Biochemist: The target is the Streptococcus phosphoenolpyruvate-dependent sugar phosphotransferase system, EIIA 2: MKNKLFKVYANKEFQNQTEVYDFLAKKISLDKAEQEVIIQRFVNREQIGSIQISEKVIMPHVVASGYGNHIFLIRPKIPISNWSTQIGDVSIIIVIIFEENVSSEIKSRLNNLIKNLMNPEFITLLKKESQNNLINKLNEL

The starting antibody Fv, with heavy (HC) and light (LC) chains each numbered sequentially, is: VH: EVQLQESGPSLVKPSQTLSLTCSVTGDSITNVLSNWIRKFPGNKLEYMGYIYIAGVTDYSPSLKSRISITRDTSKNQHYLQLNSVTSEDTATYYCASDKEASLINFAYWGQGTTLTVSS VL: DIVMTQSHKFMSTSVGHRVSITCKASQDVGNRVAWYQQKPGQSPKLLIYWASTRATGVPDRFTGSGSGTDFTLTISNVQSEDLADYFCQQFSFGPITFGGGTKLEIK

Predicted complex (target, then binder):
Amino acid sequence: MKNKLFKVYANKEFQNQTEVYDFLAKKISLDKAEQEVIIQRFVNREQIGSIQISEKVIMPHVVASGYGNHIFLIRPKIPISNWSTQIGDVSIIIVIIFEENVSSEIKSRLNNLIKNLMNPEFITLLKKESQNNLINKLNEL
Amino acid sequence: EVQLQESGPSLVKPSQTLSLTCSVTGDSITNVLSNWIRKFPGNKLEYMGYIYIAGVTDYSPSLKSRISITRDTSKNQHYLQLNSVTSEDTATYYCASDKEASLINFAYWGQGTTLTVSS
Amino acid sequence: DIVMTQSHKFMSTSVGHRVSITCKASQDVGNRVAWYQQKPGQSPKLLIYWASTRATGVPDRFTGSGSGTDFTLTISNVQSEDLADYFCQQFSFGPITFGGGTKLEIK
């Protein structure tokens, strides 16, 4: 059974958006040229419209071929200040990068995540739970 | 600028299937929520459902047995299908999308298309 | 389902006056409320989201307030073009639900 879809990074230190996107790109690809493409895709996504889904919670999301299917939950040790001109403090980052065509199983797990993100109790869980409990909870999706 | 436009029939008979198209220009639908909302005679709005990244969908529970939302990202269109319609499905149908502030607000709306279900 | 109640279906005012349109949620929805304006013959337009954040291009005479269950859209210095139906919407718990609307008439 593949449980690579969800990766959780609690208690990491990040100063700003650039450090977060650099980190993600390195987790997705070892090739520096690909890392720059991935970073640019997330930067461009924010120019299209807001990625904020709740107070201090953002969801950068893109479709990009050749990088696999990934969902990252990042909870910085200290909330990131001044993420962008439109978004202030950030305490939870839910990153989605998907291939254009994904299996029905992966679609179902993403849909379950999105429905849970609408629930304030689930947002509270993301902010408070341990990394291991978060991984278990996300894998139940 | 993002623009949405609904198209489809204005009249459908009871028990038939309603099919509507939302055509989007000015931005890609690939990474945004694509929504359907309807407004009944008497001014009541009802959220119907969405299609989103990777083709994931969710539907209002009252419609779940009869509704399907699909999309074609190469044509930048998304589609509403509602099976087994009755006169209670007579409404103005809107497609809408979110460009600002979260998953579930509707910054962009089509002009609406009025559908009458009549025997 | 969360019921969004707009207790006044109709309100009447004059140009230059101030009006407040209320919306009550059947349970705590935090700040996950939006307000829409629908002028005659037009599609709905997003005015306010997250209870108090003004959408791009919306005049600052439109303000939103409230949290939890009680929400208010206030229009200061009402203009003749503000003749419209106004709807609240919650997006905290599925399914998404709208208020029944308040029609604002300008004398």

Structural biologist: Every structure and binding outcome here is predicted, and none is measured.

Biochemist: The first step combines HC Y52R with LC S92P and F93S. What do the original residues touch?

Structural biologist: HC Tyr52 lies against target Met59, His61 and Ile114, hydrogen-bonding to the histidine. LC Ser92 and Phe93 graze the area around target Met118. The variant ranks far worse, with no reliable pose. Burying a charge in place of the aromatic ring may be costly, though the mutations aren't separated.

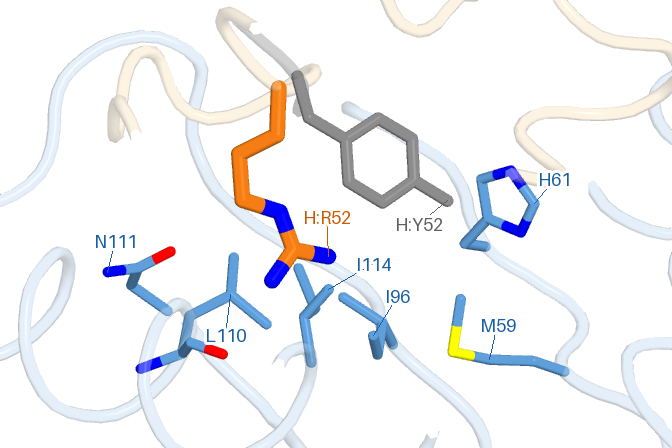
HC Y52R is overlaid on the earlier pose near target Met59, His61 and Ile114, with the old side chain gray, the new orange and the target blue. The close-ups each come from a single predicted structure, whose polar contacts are dashed; the text goes by what most predictions agree on, which may be fewer bonds.

Biochemist: What about HC Y50G, A54V and I104T?

Structural biologist: HC Tyr50 hydrogen-bonds to target Asn111 and, like HC Ile104, touches target Met118. HC Ala54 meets target Phe98. Predicted affinity is much lower, and the binding position becomes uncertain. Stripping nonpolar surface from around the methionine could contribute.

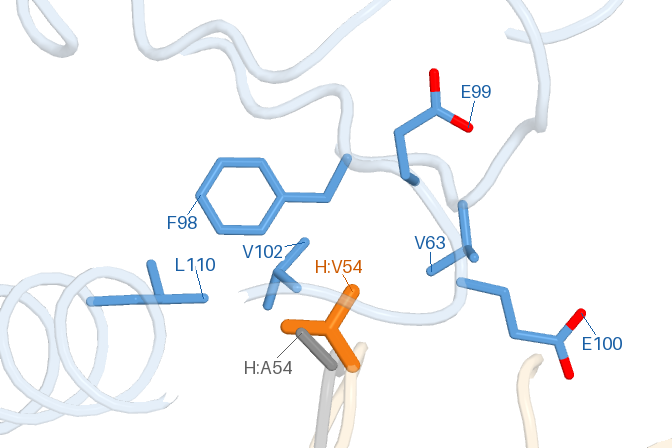
HC A54V is shown with target Val63, Phe98 and Val102.

Biochemist: And HC T30V with N31V?

Structural biologist: HC Thr30 rests on target Val63. HC Asn31 touches target Val62 and hydrogen-bonds to target His61 and the Val63 backbone. The pair ranks about level, so the starting design stays. HC Val30 keeps its contact. HC Val31 loses the bond to Val63 but reaches target Arg45, perhaps an even trade.

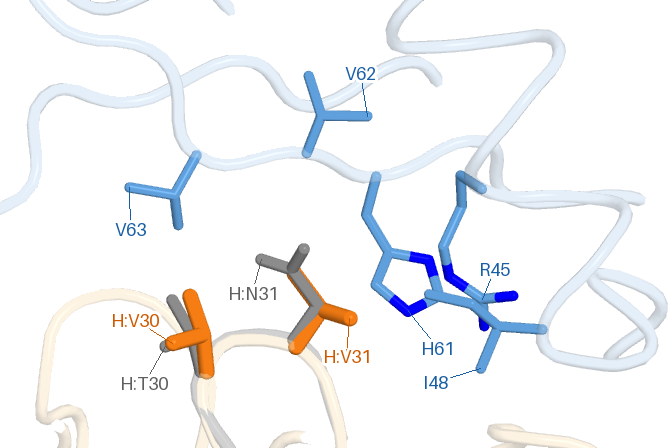
HC T30V and N31V appear beside target Arg45, His61, Val62 and Val63.

Biochemist: How do HC V56F and LC R32V fare?

Structural biologist: HC Val56 sits against the target helix bearing Lys107, Leu110 and Asn111, while LC Arg32 skims target Ser54, Met118 and their neighbors. They come out far behind in the prediction, without a dependable pose. A rigid ring may crowd that helix, or the arginine may be missed.

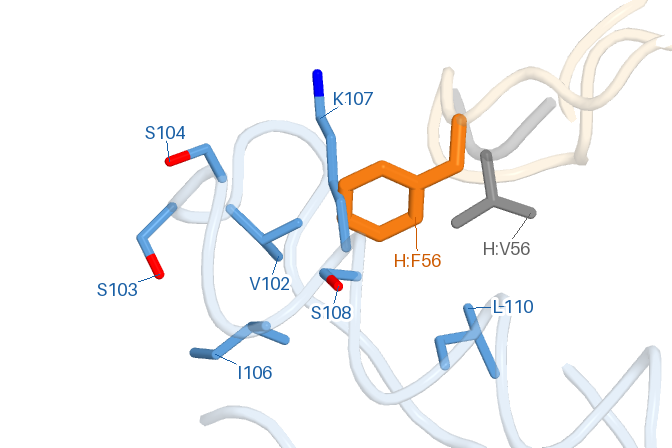
HC V56F is superimposed on the earlier pose by target Lys107 and Leu110.

Biochemist: What happens with HC I53L and S102R?

Structural biologist: HC Ile53 covers target His61, Val62 and Val63, and HC Ser102 forms a backbone hydrogen bond with target Gln52. The pair is expected to help and becomes the current lead. HC Leu53 gives up Val62 but reaches target Ile96 and Leu110. HC Arg102 only brushes Gln52, while nearby HC Lys99 and Glu100 gain hydrogen bonds to target Arg45 and Ser50. Either better nonpolar packing or a resettled CDR-H3 loop could explain it.

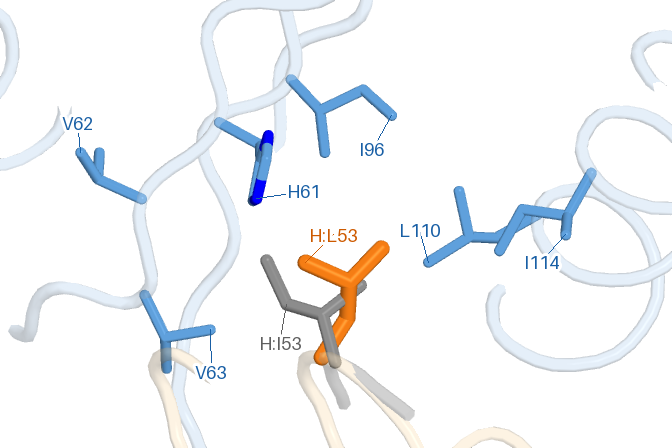
HC I53L is shown among target His61, Val63, Ile96 and Leu110.

Biochemist: Suppose that lead takes HC G55L, HC D58P and LC R32L.

Structural biologist: HC Gly55 lies just by target Lys107, and HC Asp58 forms a salt bridge with target Lys115. LC Arg32 now hydrogen-bonds to the target Met118 backbone and touches Pro120. This is expected to hurt badly, and no clear pose emerges. The replacements can supply neither side-chain interaction, and proline may also distort CDR-H2.

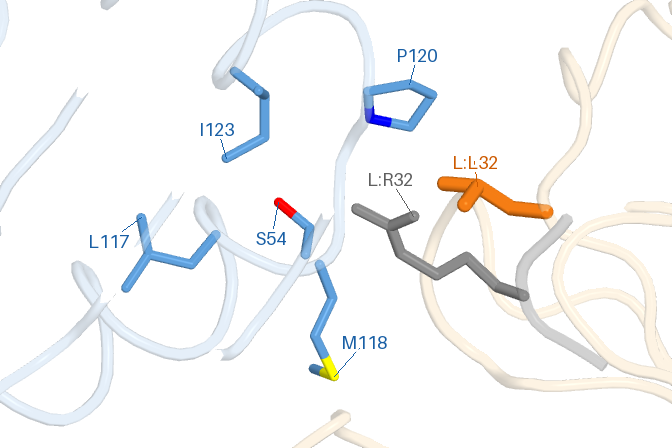
LC R32L is drawn near target Ser54, Met118 and Pro120.

Biochemist: What does HC V56I do alone?

Structural biologist: The valine still contacts target Lys107, Leu110 and Asn111. Predicted affinity is essentially unchanged, and the mutation isn't kept. Isoleucine touches the same residues, while HC Leu53 and Glu100 lose some contact elsewhere. The extra carbon seems merely tolerated.

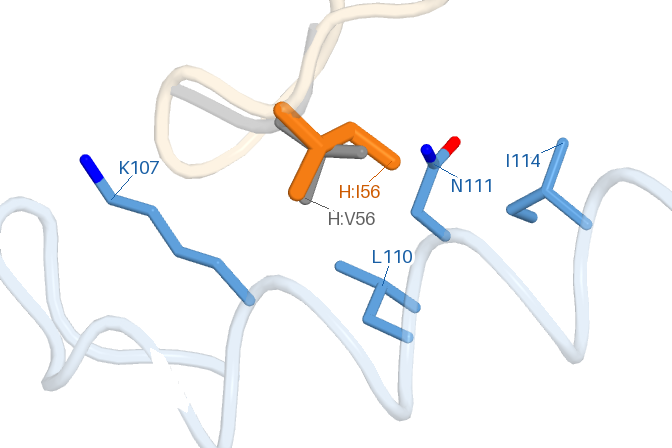
HC V56I faces target Lys107, Leu110, Asn111 and Ile114.

Biochemist: And HC Y50L, HC A101K and LC R32H?

Structural biologist: HC Tyr50 bonds to target Asn111, and LC Arg32 to the target Met118 backbone. HC Ala101 pairs backbones with target Ser50 and touches Ile51. The trio ranks much worse and cannot be placed with confidence. Leucine has no hydroxyl and histidine lacks arginine's reach, so lost hydrogen bonds are a plausible cause.

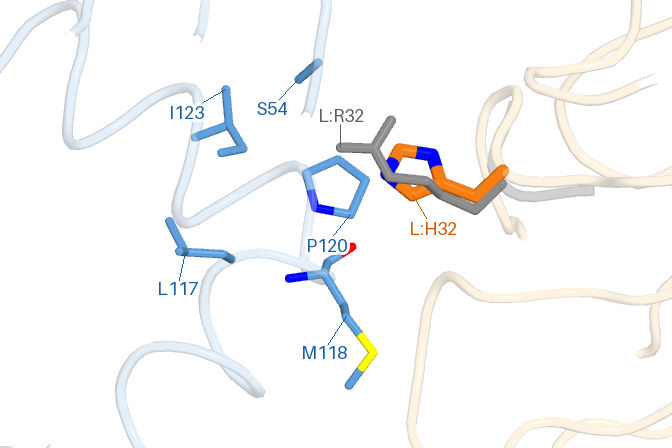
LC R32H is overlaid on the earlier pose near target Ser54, Met118 and Pro120.

Biochemist: How about HC A54V with V56P?

Structural biologist: HC Ala54 nestles against target Phe98 and Val102, and HC Val56 against the Lys107 helix. Predicted affinity is far lower, with the pose unresolved. A branched residue and a proline so close together may strain the CDR-H2 turn.

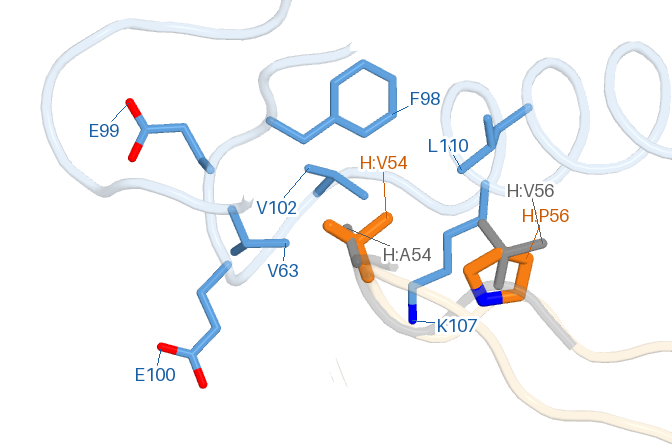
HC A54V and V56P are shown with target Phe98, Val102, Lys107 and Leu110.

Biochemist: What about LC S92A by itself?

Structural biologist: The serine only grazes target Met118, Asn119 and Pro120. Alanine comes out ahead in the prediction and joins the current lead. Its own contacts are just as faint, though HC Asp58 gains a hydrogen bond to target Asn111. The benefit may be indirect, since local contacts don't explain it.

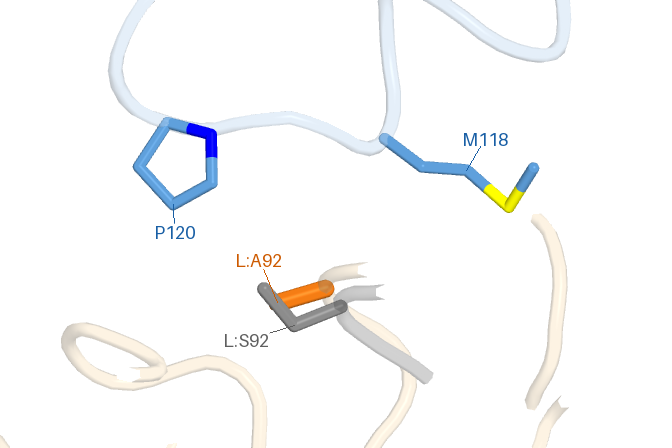
LC S92A appears near target Met118 and Pro120.

Biochemist: What if HC V56I is paired with LC G94L?

Structural biologist: HC Val56 has its usual helix contacts, and LC Gly94 has no consistent partner. The pair ranks better, so both carry forward. HC Ile56 adds target Ile114, and LC Leu94 settles against target Lys115 and Met118. Since V56I was neutral on the previous lead, the leucine's new nonpolar contact is the likelier source.

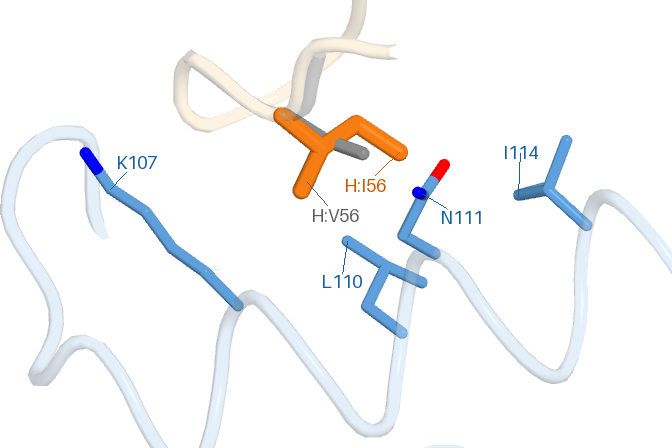
HC V56I is drawn against target Lys107, Leu110, Asn111 and Ile114.

Biochemist: How do HC L33A, HC A54L and LC F91T compare?

Structural biologist: HC Leu33 makes no lasting target contact, HC Ala54 touches target Phe98, and LC Phe91 skims target Met118. The set is expected to hurt. HC Leu54 adds target Val63, Glu100 and Lys107, but HC Leu53 leaves target Ile96 and HC Asp58 loses its bond to Asn111. The larger residue may displace its neighbors, or shrinking HC Leu33 may loosen their support.

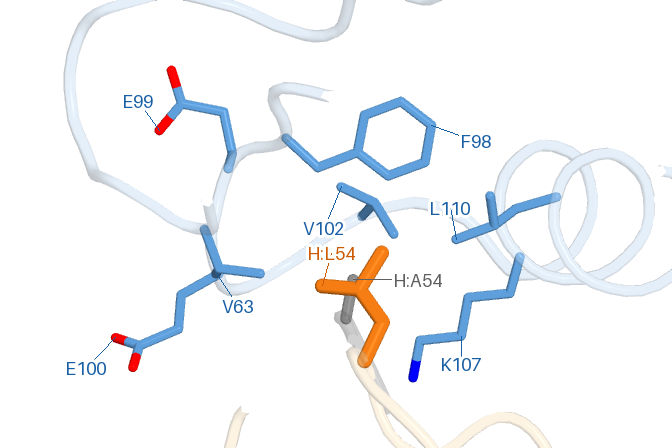
HC A54L is shown among target Val63, Phe98, Glu100 and Lys107.

Biochemist: And HC I56H, HC K99H and LC A92G?

Structural biologist: HC Ile56 lines the helix from target Lys107 to Ile114. HC Lys99 bonds through its backbone to target Arg45 and touches Ile48, while LC Ala92 skirts target Met118. The variant comes out far behind in the prediction. HC His56 loses Ile114, HC His99 loses the Arg45 bond, and LC Gly92 remains peripheral. Histidine may fit poorly where aliphatic chains lay.

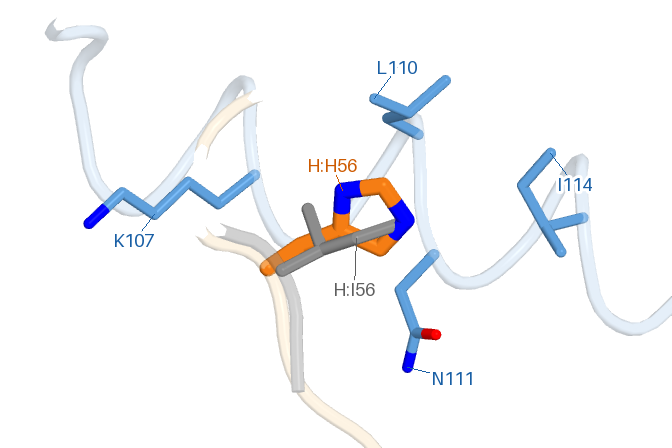
HC I56H sits beside target Lys107, Leu110, Asn111 and Ile114.

Biochemist: What comes of HC A54R with I56L?

Structural biologist: The alanine meets target Phe98, and the isoleucine the Lys107 helix. Together the mutations rank far worse, leaving no trustworthy pose. A long, charged arginine may suit the nonpolar site poorly, although leucine's different branching could also matter.

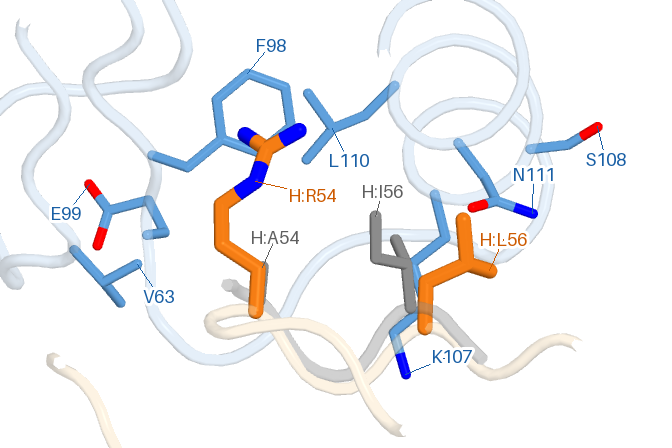
HC A54R and I56L are superimposed on the earlier pose near target Phe98, Lys107 and Leu110.

Biochemist: What about HC Y50N with LC V29A and F93Y?

Structural biologist: HC Tyr50 bonds to target Asn111, LC Val29 brushes target Pro120, and LC Phe93 rests on target Asn119. Predicted affinity is much lower. HC Asn50 and LC Ala29 lose steady contact, LC Tyr93 only grazes the target, and HC Thr57 drops its own bond to Asn111. Asparagine is probably too short to stand in for tyrosine.

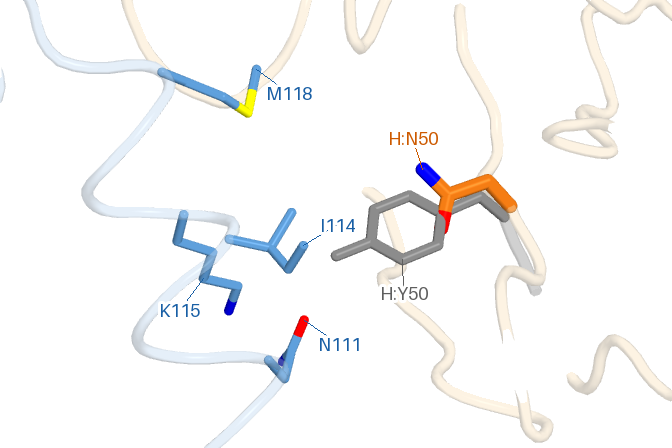
HC Y50N is shown with target Asn111, Lys115 and Met118.

Biochemist: And HC N31E with LC F91T and I96V?

Structural biologist: HC Asn31 hydrogen-bonds to target His61 and Val63. LC Phe91 skims target Met118, and LC Ile96 has no regular partner. The combination ranks better and becomes the current lead. HC Glu31 keeps both bonds, packs against target Val62 and Val63, and forms a salt bridge with target Arg41. The LC replacements add no contacts, so that charge pairing is the likeliest reason, though it isn't isolated.

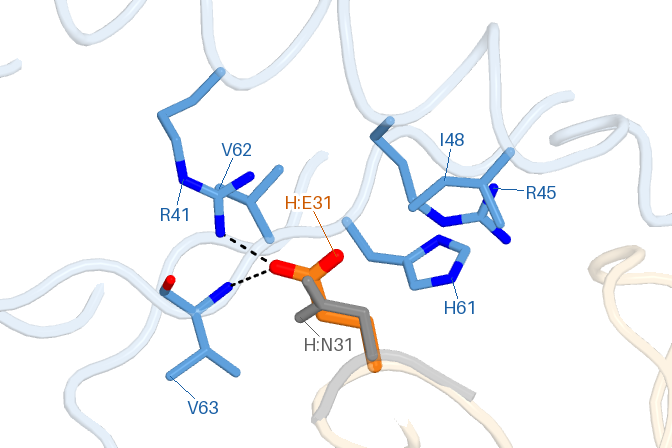
HC N31E appears with target Arg41, His61, Val62 and Val63.

Biochemist: How do HC E31F and I56P do?

Structural biologist: The glutamate holds those contacts, and the isoleucine lies against target Lys107, Leu110 and Asn111. This is expected to hurt considerably. HC Phe31 reaches target Arg45 and Ile48 but forfeits the salt bridge and the Val63 bond. HC Pro56 keeps the helix contacts, which points toward the lost polar interactions, though proline could still strain the loop.

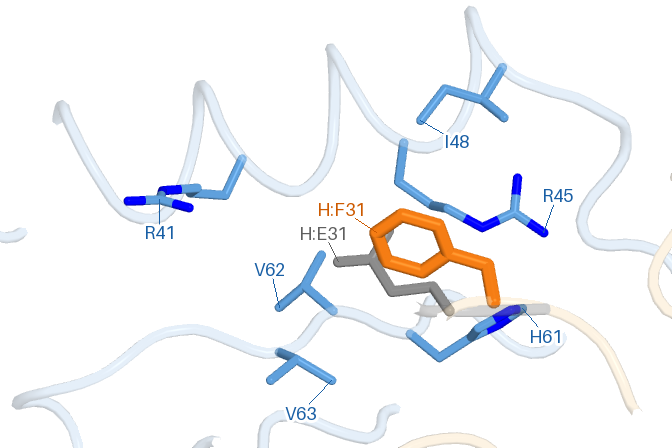
HC E31F is drawn near target Arg41, Arg45, Ile48 and His61.

Biochemist: Which design is best overall?

Structural biologist: The current lead, carrying HC N31E, I53L, V56I and S102R, plus LC F91T, S92A, G94L and I96V. It ranks far better than the start and has a confidently predicted interface. Its sequence is: VH: EVQLQESGPSLVKPSQTLSLTCSVTGDSITEVLSNWIRKFPGNKLEYMGYIYLAGITDYSPSLKSRISITRDTSKNQHYLQLNSVTSEDTATYYCASDKEARLINFAYWGQGTTLTVSS VL: DIVMTQSHKFMSTSVGHRVSITCKASQDVGNRVAWYQQKPGQSPKLLIYWASTRATGVPDRFTGSGSGTDFTLTISNVQSEDLADYFCQQTAFLPVTFGGGTKLEIK

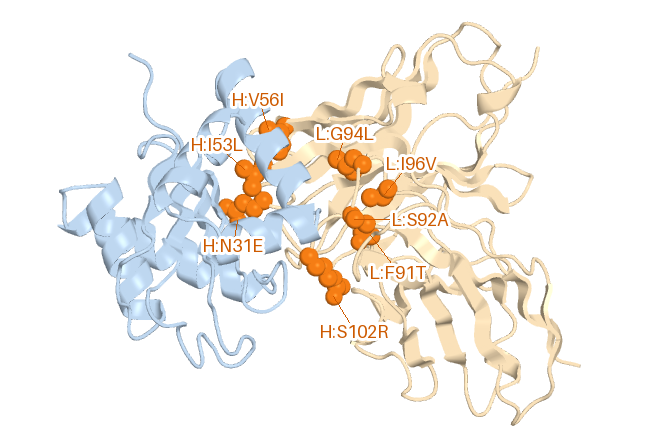
The whole final complex shows the target in pale blue, the binder in pale orange and the changed side chains as orange spheres.

Biochemist: So what does this target want from a binder?

Structural biologist: The predictions favor a nonpolar center ringed by polar bonds. CDR-H2 carries much of it, with HC Tyr52 on target Ile114, HC Leu53 on target His61 and Leu110, a small HC Ala54 on target Phe98, and valine or isoleucine at HC 56 along the helix. HC Leu103, HC Ile104 and LC Leu94 gather around target Met118, with alanine preferred to serine at nearby LC 92.

Around that center, they favor acids facing positive charges: HC Glu31 at target Arg41 and HC Asp58 at target Lys115. HC Tyr50 and LC Arg32 supply long-reaching hydrogen bonds to target Asn111 and Met118, while the CDR-H3 backbone meets target Arg45 and Ser50.

They disfavor shortening those long side chains, enlarging HC 54, putting rings at HC 56, and adding proline or arginine to CDR-H2. Those warnings all come from combined mutations, so each individual one remains an inference.